# Designing a minibinder for the flagellar brake protein YcgR

The target is the flagellar brake protein YcgR from Clostridium: MVNLELKVNSRIEVIVDEKSYKALIIDIEDDNIKINIPVCNDEYLMLYKDDKIEINSYLDDRKCFNYYCNVISKGKDNNVIYYKLTLPYDVRRVQRRNFFRVNLLEEVTYKNITNKTEKEIEELPYKSGIMIDLSGGGLKVKTKEKLKGNDIIVMRINMTGIEVKLKGQIVRIEASMDNNFLYGVKFLDITEMESDRIIRELFEIMRKQRANI

The starting binder is: QTAEEEFRRFLRRMIRRAKDPEAREELREILRTAEGEDYFDALLAVMPFIPPGKYRAAYNLLNELQQ

Backbone model:
Amino acid sequence: MVNLELKVNSRIEVIVDEKSYKALIIDIEDDNIKINIPVCNDEYLMLYKDDKIEINSYLDDRKCFNYYCNVISKGKDNNVIYYKLTLPYDVRRVQRRNFFRVNLLEEVTYKNITNKTEKEIEELPYKSGIMIDLSGGGLKVKTKEKLKGNDIIVMRINMTGIEVKLKGQIVRIEASMDNNFLYGVKFLDITEMESDRIIRELFEIMRKQRANI
Amino acid sequence: QTAEEEFRRFLRRMIRRAKDPEAREELREILRTAEGEDYFDALLAVMPFIPPGKYRAAYNLLNELQQ
Repeated sequence: MVNLELKVNSRIEVIVDEKSYKALIIDIEDDNIKINIPVCNDEYLMLYKDDKIEINSYLDDRKCFNYYCNVISKGKDNNVIYYKLTLPYDVRRVQRRNFFRVNLLEEVTYKNITNKTEKEIEELPYKSGIMIDLSGGGLKVKTKEKLKGNDIIVMRINMTGIEVKLKGQIVRIEASMDNNFLYGVKFLDITEMESDRIIRELFEIMRKQRANI
Repeated sequence: QTAEEEFRRFLRRMIRRAKDPEAREELREILRTAEGEDYFDALLAVMPFIPPGKYRAAYNLLNELQQ
């Protein structure tokens, strides 16, 4: 049996017809939880009393839980609209597709190409950041630049002595205490060759780190 | 078909690529006794025999084991 510990302000996804709507847990009570209105690309999810909804909760990069709730009601508190849900049931832990990852510190350069033409992109300068972790499906970058969720960036990363250029989407934003931001980046449109190289590099780093323990 | 069976089958295929009979037998013993976290160590030991283009498959199988 998997032990689920929900936290206020943790991210969830409500899954409807394979579409993922993002929300936050805003309150946890003895017999219910409250979430804000789930949204996907500016589309708000309309929920009705007694709807059974499927939810993924993310505690960190390695823990994801899938469960169901039923909608109890819709409410408003101090201009915050929320849905009141039953406590989770049928809880299962789901494997994060990128469970194996490494912590590292490597320079990365990137540029934000969101909503830009090819000509505009060519004229943009690369900015500096630090890659602080890497997985088979993405990385975490630390930079002073303020980026937005769903921004698309192109990154240049050194892998095994060869620079690779990868596209990614900002899927997570974390504030840092050192005047930096931490961004979770999901790789987009990677080729089979790029995917294989990322995994080989990941395993090589893990092997080296394991040998030093 | 369990994730464990698929992972073992994959590693056994990679071990066959080793030319040295003593290396192959050592790797087979590592895999035969592996359980839990040992599967990651087994993968790392077999890594030299994973050809280009098969690293993503290995990664996917390893991640499936963690569920």

All structures and outcomes here are computed predictions, with no experimental check.

## The hydrophobic surface from Phe100 to Met206

What happens when binder Leu43, which rests on target Phe203, and Tyr55, which lies against target Asp196, Ile199, Arg200 and Phe203, are mutated to give Leu43Phe and Tyr55Phe? The pair is predicted to be harmless, and the start remains the running best. Phe43 only grazes Phe203, while Phe55 keeps the tyrosine's packing and its backbone hydrogen bond to Asp196. The hydroxyl therefore seems dispensable.

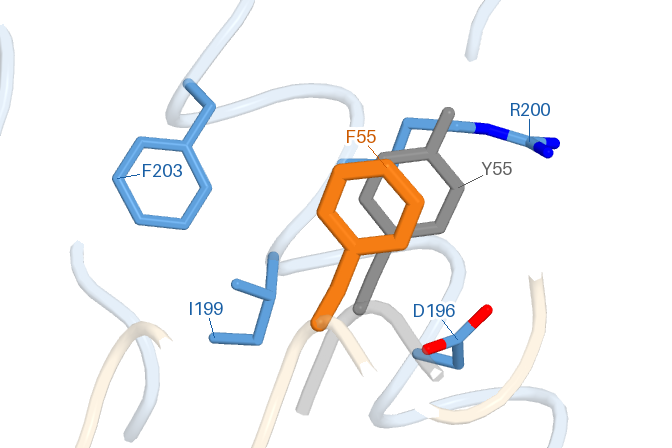
Tyr55Phe beside target Asp196, Ile199, Arg200 and Phe203, with the old side chain gray, the new one orange and the target's residues blue. Dashes in these pictures mark polar contacts in a single prediction; the text counts only contacts that most of the models share.

Binder Leu44 leans on target Arg207, and Asn63 hydrogen-bonds to the target backbone at Arg97, Phe99 and Phe100. How does Leu44Ile with Asn63Met fare? It underperforms in silico and is dropped. The model cannot place this variant reliably, so its contacts are unknown. Isoleucine branches closer to the backbone than leucine, and methionine lacks an amide, but neither can be blamed alone.

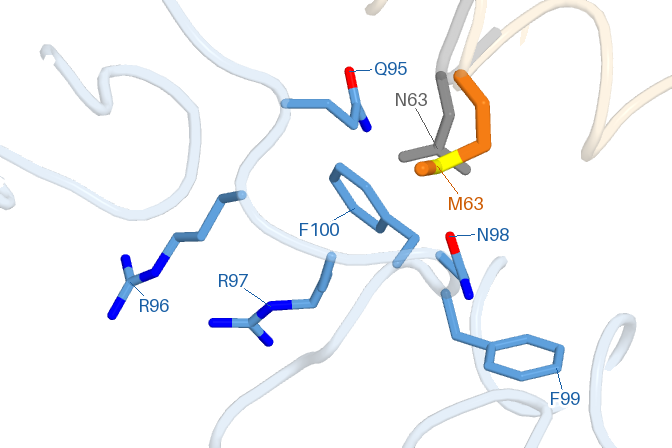
Asn63Met beside the target stretch from Gln95 to Phe100.

What about Phe40Tyr with Tyr59Ala? Binder Phe40 covers target Met206 and Arg210. Tyr59 nestles among target Asn98, Phe100, Gly136, Ile199, Leu202 and Phe203, hydrogen-bonding to the backbone of Phe100 and Gly136. The variant is far inferior by the score and is discarded. No dependable bound structure emerges. Emptying the tyrosine's pocket is the likeliest cause, though Phe40Tyr may contribute.

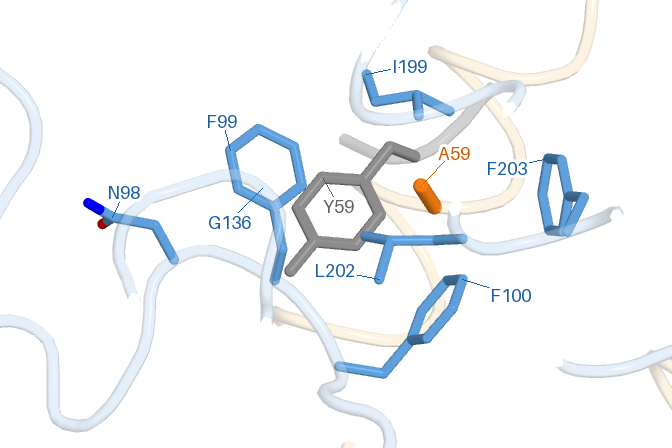
Tyr59Ala among target Asn98, Phe99, Phe100, Gly136, Ile199, Leu202 and Phe203.

## The binder's fourth helix and its surroundings

What follows from combining Ala23Asp, Arg56Asn, Asn60Asp and Gln66Thr? Binder Ala23 and Asn60 have no steady target partners. Arg56 hydrogen-bonds to target Ser195 and the Gly136 backbone and rests on Ile199, while Gln66 touches Phe99 and Phe100. The set is expected to make little difference and is not kept. Asn56 retains Ser195 and Ile199, Thr66 retains Phe100, Asp60 brushes target Arg62, and Asp23 stays clear. Shorter polar side chains apparently cover much of the same ground.

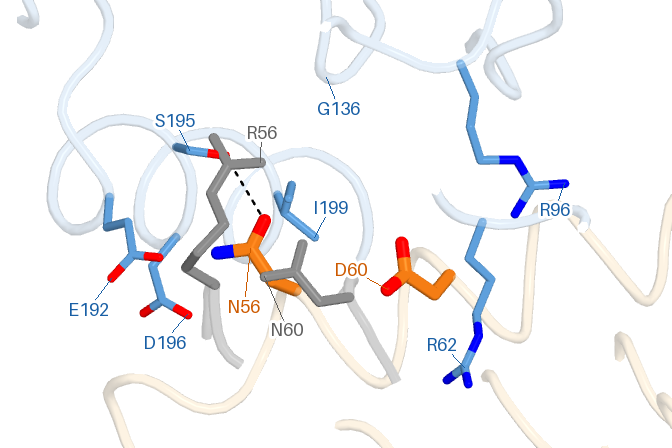
Arg56Asn and Asn60Asp with nearby target residues, including Arg62, Gly136, Ser195 and Ile199.

This step returns to binder Tyr55, beside target Ile199 and Phe203, and Asn63, bonded to the target loop around Phe99. What do Tyr55Met and Asn63Phe do? They come out about level in silico, leaving the running best unchanged. Met55 packs against the same residues but loses the backbone bond to Asp196. Phe63 gives up its hydrogen bonds and lies against Phe99 and Phe100, so aromatic packing may compensate. Binder residues 47 and 50 also gain backbone bonds to target Arg200.

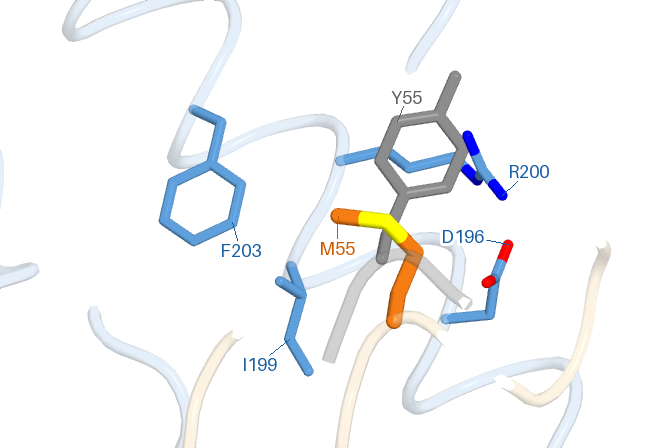
Tyr55Met against target Asp196, Ile199, Arg200 and Phe203.

Neither binder Glu25, in the second helix, nor Asn60, in the fourth, touches the target consistently. What is the effect of Glu25Arg with Asn60Asp? The pair outperforms the start in silico and becomes the running best. Neither new residue makes a steady contact, although binder Arg56 gains a backbone hydrogen bond to target Asp196. The contacts offer no clear explanation.

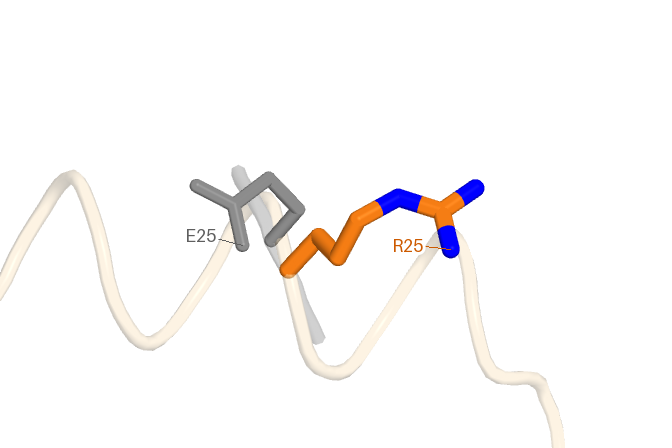
Glu25Arg, with no target residue near enough to draw.

The backbone of binder Lys54 hydrogen-bonds to target Asp196, and Leu62 sits on target Phe100. How does the design respond to Lys54His and Leu62Tyr? The mutations are expected to hurt and are set aside. His54 scarcely reaches Asp196. Tyr62 spreads over Phe100, Phe203 and Met206, but binder Leu43 and Tyr55 lose Phe203, and Phe40 loses Met206. The larger ring may displace its neighbors, and the missing hydrogen bond may add to the cost.

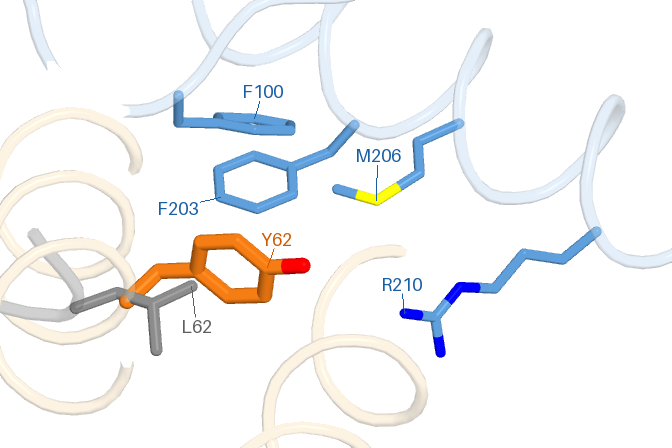
Leu62Tyr beside target Phe100, Phe203, Met206 and Arg210.

## Contacts near Arg207, Asp196 and Phe99

In the running best, binder Leu44 meets target Arg207 and Asn63 meets target Phe100. Where do Leu44Ala and Asn63Gln lead? They are predicted to be very harmful and are rejected. The binder's placement becomes uncertain. Alanine removes most of a hydrophobic side chain, and glutamine pushes the amide farther out, so either could spoil the fit.

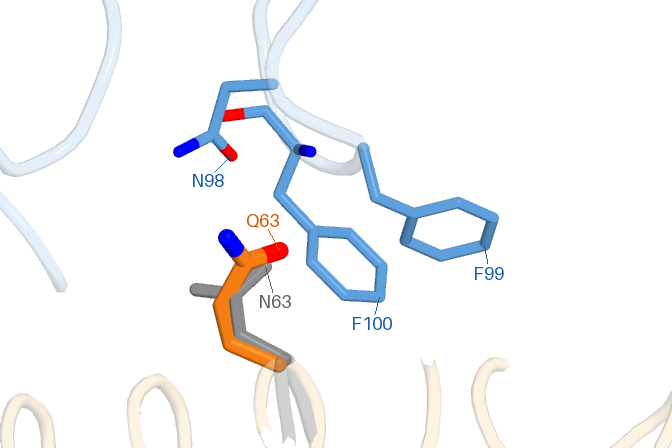
Asn63Gln near target Asn98, Phe99 and Phe100, with the variant overlaid on the earlier design's pose.

What comes of Met47Ser with Glu64Leu, given that binder Met47 lies on target Phe203 and Glu204 and Glu64 has no regular partner? The variant is superior by the score and takes over as the running best. Ser47 still touches Phe203 and adds a hydrogen bond to Arg207, while Leu64 makes no steady contact. Binder Leu44 shifts from Arg207 onto Phe203, Met206 and Arg210. A small polar residue plausibly suits this edge of the hydrophobic patch, though Leu64 could share the credit.

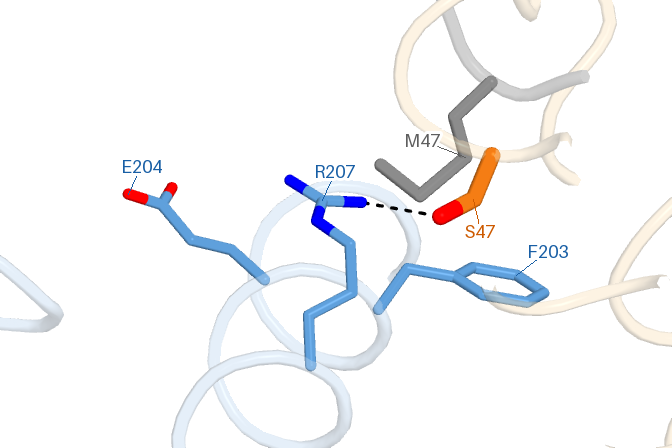
Met47Ser beside target Phe203, Glu204 and Arg207.

With binder Ser47 bonded to target Arg207 and the Lys54 backbone to target Asp196, what do Ser47Gly and Lys54Arg bring? The pair underperforms in silico and is not adopted. Gly47 only skims Phe203 and Arg207, and Arg54 hardly meets Asp196. Both hydrogen bonds vanish, which probably accounts for the decline. Keeping a positive charge at 54 does not preserve the contact here.

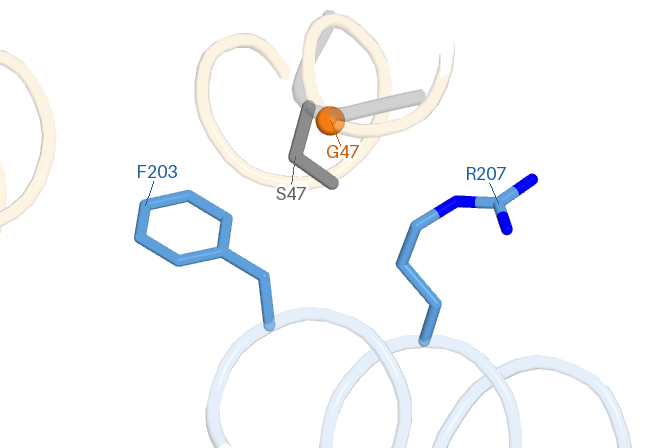
Ser47Gly near target Phe203 and Arg207, with the old binder overlaid on the new pose.

Binder Leu62 now spans target Phe100, Phe203 and Met206, while Asn63 touches Phe99 and bonds to the Phe100 backbone. How do Leu62Arg and Asn63Tyr compare? They are inferior by the score, and the running best stands. Arg62 keeps only Phe100, and Tyr63 lies on Gln95 and Phe99 without the hydrogen bond. Since a ring at 63 is tolerated in an earlier step, the charge on a hydrophobic patch is the stronger suspect.

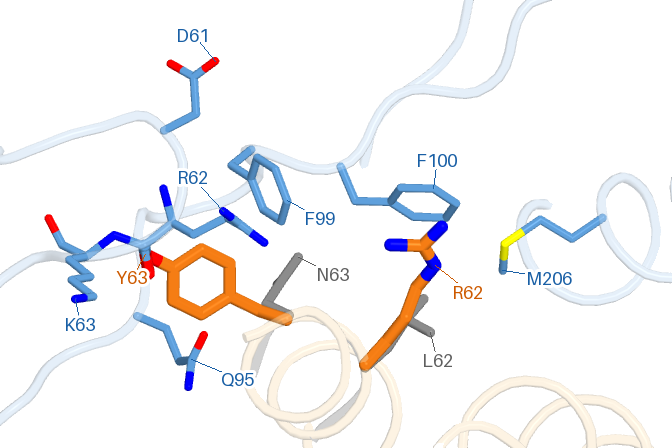
Asn63Tyr and Leu62Arg with target residues including Gln95, Phe99, Phe100 and Met206, the old binder overlaid on the new pose.

## Around Phe203 and the rim of the interface

What results from Ala58His and Gln67Ser, where binder Ala58 faces target Phe203 and the terminal Gln67 rests on target Arg97? The combination is expected to hurt and is left behind. His58 still contacts Phe203, but binder Leu43 no longer does, which suggests crowding. Ser67 leaves Arg97 and just brushes target Asp61 and Arg62.

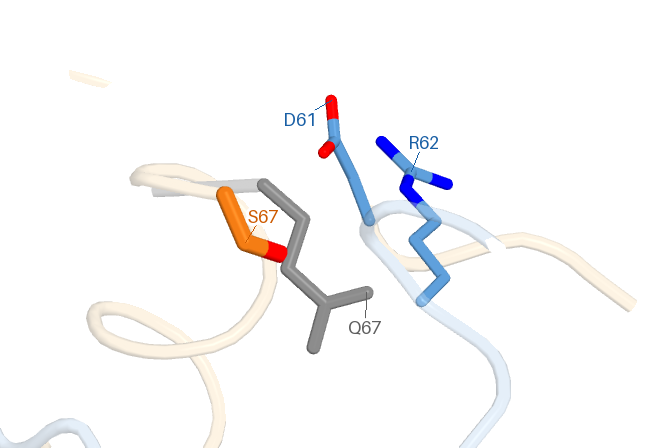
Gln67Ser near target Asp61 and Arg62, with the old binder overlaid on the new pose.

How does the binder take Phe40His, Leu43Phe, Arg56Val and Leu62Asn together? Its Phe40 touches target Phe100 and Arg210, Leu43 touches Phe203, Arg56 engages Ser195 and Ile199, and Leu62 covers Phe100, Phe203 and Met206. The variant underperforms badly in silico and is abandoned. No trustworthy pose is found. Polar side chains at 40 and 62 may disrupt the hydrophobic face, and valine cannot make arginine's hydrogen bond, but these effects cannot be separated.

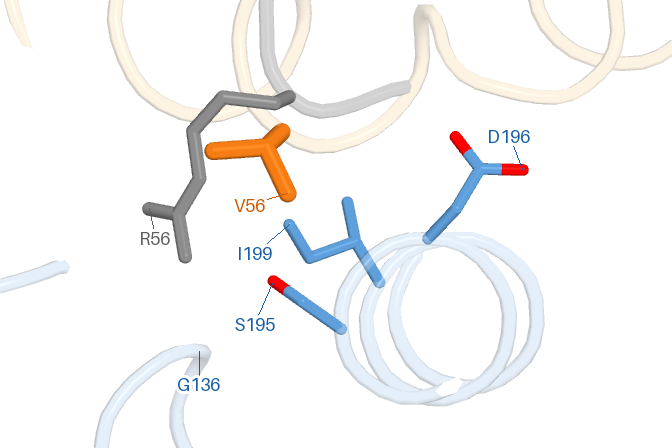
Arg56Val near target Gly136, Ser195, Asp196 and Ile199, with the variant overlaid on the earlier design's pose.

Binder Ala3 and Tyr39 make no lasting target contact, Phe40 lies on target Phe100 and Arg210, and Pro52 grazes target Asp196. What is the verdict on Ala3Pro, Tyr39Leu, Phe40Ile and Pro52Asp? The set is predicted to be helpful and becomes the running best. Pro3 and Leu39 stay off the target, and Ile40 only skims Arg210, so a ring at 40 appears unnecessary. Asp52 forms a salt bridge with Arg200, which may outweigh its closeness to the like-charged Asp196, although no mutation is tested alone.

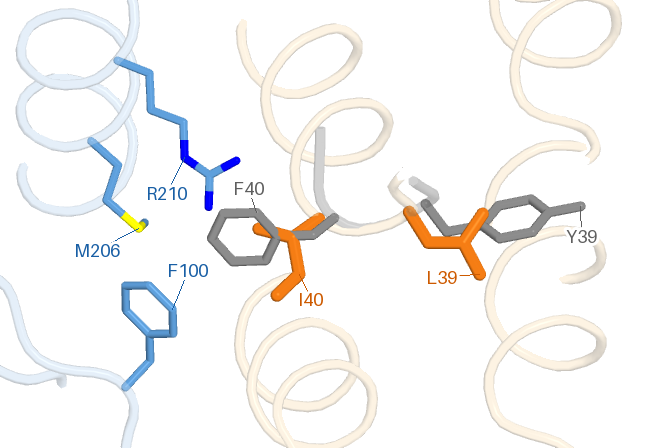
Phe40Ile and Tyr39Leu with target Phe100, Met206 and Arg210.

Binder Leu44 and Leu62 both cover target Phe203 and Met206, with Leu44 also reaching Arg210 and Leu62 reaching Phe100. What does Leu44Ala with Leu62Phe produce? The pair is far inferior by the score and is not carried forward. Ala44 loses Phe203 and makes only glancing contact with Met206, Arg207 and Arg210, whereas Phe62 keeps the leucine's partners. Lost packing at 44 is the likelier cause, in line with the other poor results for replacing that leucine.

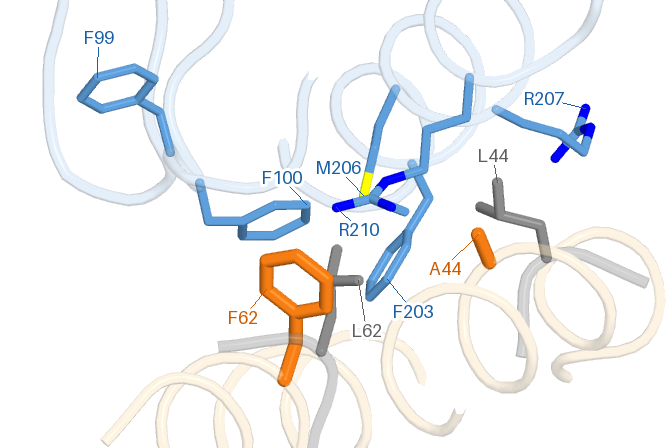
Leu62Phe and Leu44Ala against target Phe99, Phe100, Phe203, Met206, Arg207 and Arg210.

What changes with Leu65Phe and Gln66Ala, when binder Leu65 has no steady partner and Gln66 rests on target Phe100? The pair is expected to help and is kept. Phe65 stays off the target, and Ala66 still touches Phe100. Binder Arg56 gains hydrogen bonds to target Asn98 and the Arg97 backbone, and Tyr59 trades Phe99 for Asn98. Alanine may favor the helix and let it settle against this loop, though Phe65 could also matter.

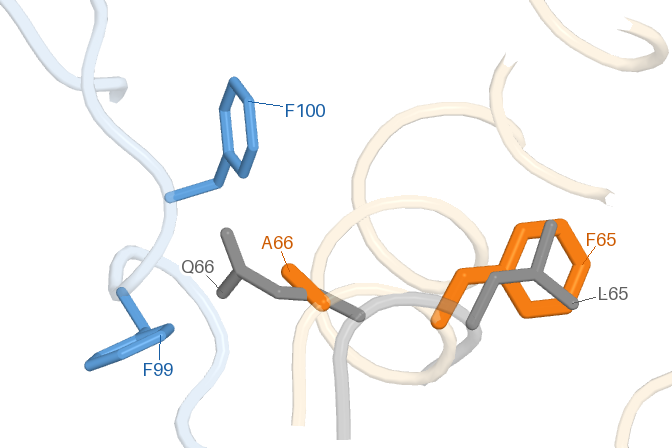
Gln66Ala and Leu65Phe near target Phe99 and Phe100, with the old binder overlaid on the new pose.

## The whole interface

That variant is the overall best, far superior to the start by the score and with a confidently predicted interface. It carries Ala3Pro, Glu25Arg, Tyr39Leu, Phe40Ile, Met47Ser, Pro52Asp, Asn60Asp, Glu64Leu, Leu65Phe and Gln66Ala.

Its sequence is: QTPEEEFRRFLRRMIRRAKDPEARRELREILRTAEGEDLIDALLAVSPFIPDGKYRAAYDLLNLFAQ

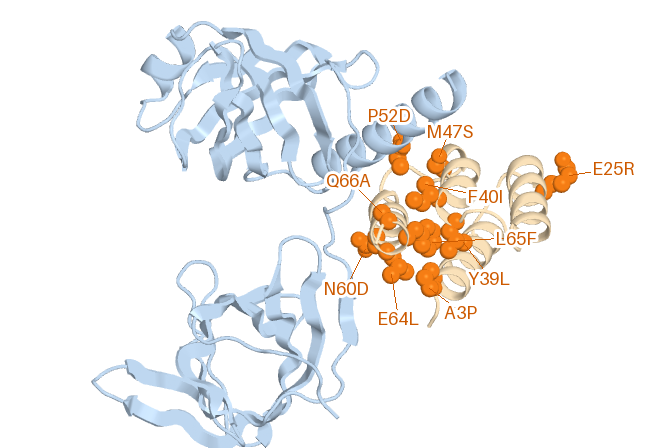
The final complex, with the target pale blue, the binder pale orange and side chains that differ from the start as orange spheres.

The predictions favor a hydrophobic center over target Phe100, Ile199, Phe203 and Met206. Binder Tyr59 fills the pocket by Gly136 and bonds to the target backbone, leucines at 43, 44 and 62 cover Phe203, and position 55 accepts tyrosine, phenylalanine or methionine. Small side chains suit 58 and 66.

Around that center, they favor polar partners: binder Ser47 for target Arg207, the backbone of residues 53 to 55 for Asp196, and Arg56 and Asn63 for the loop from Arg97 to Phe100. Binder Asp41, Asp52 and Asp60 form salt bridges with target Arg210, Arg200 and Arg97, respectively.

Because mutations are tested in groups, the cautions are inferences. The predictions argue against shrinking Tyr59, replacing Leu44 or Lys54, putting an aromatic or polar residue at 62, enlarging Ala58, or stripping the side chain from Ser47.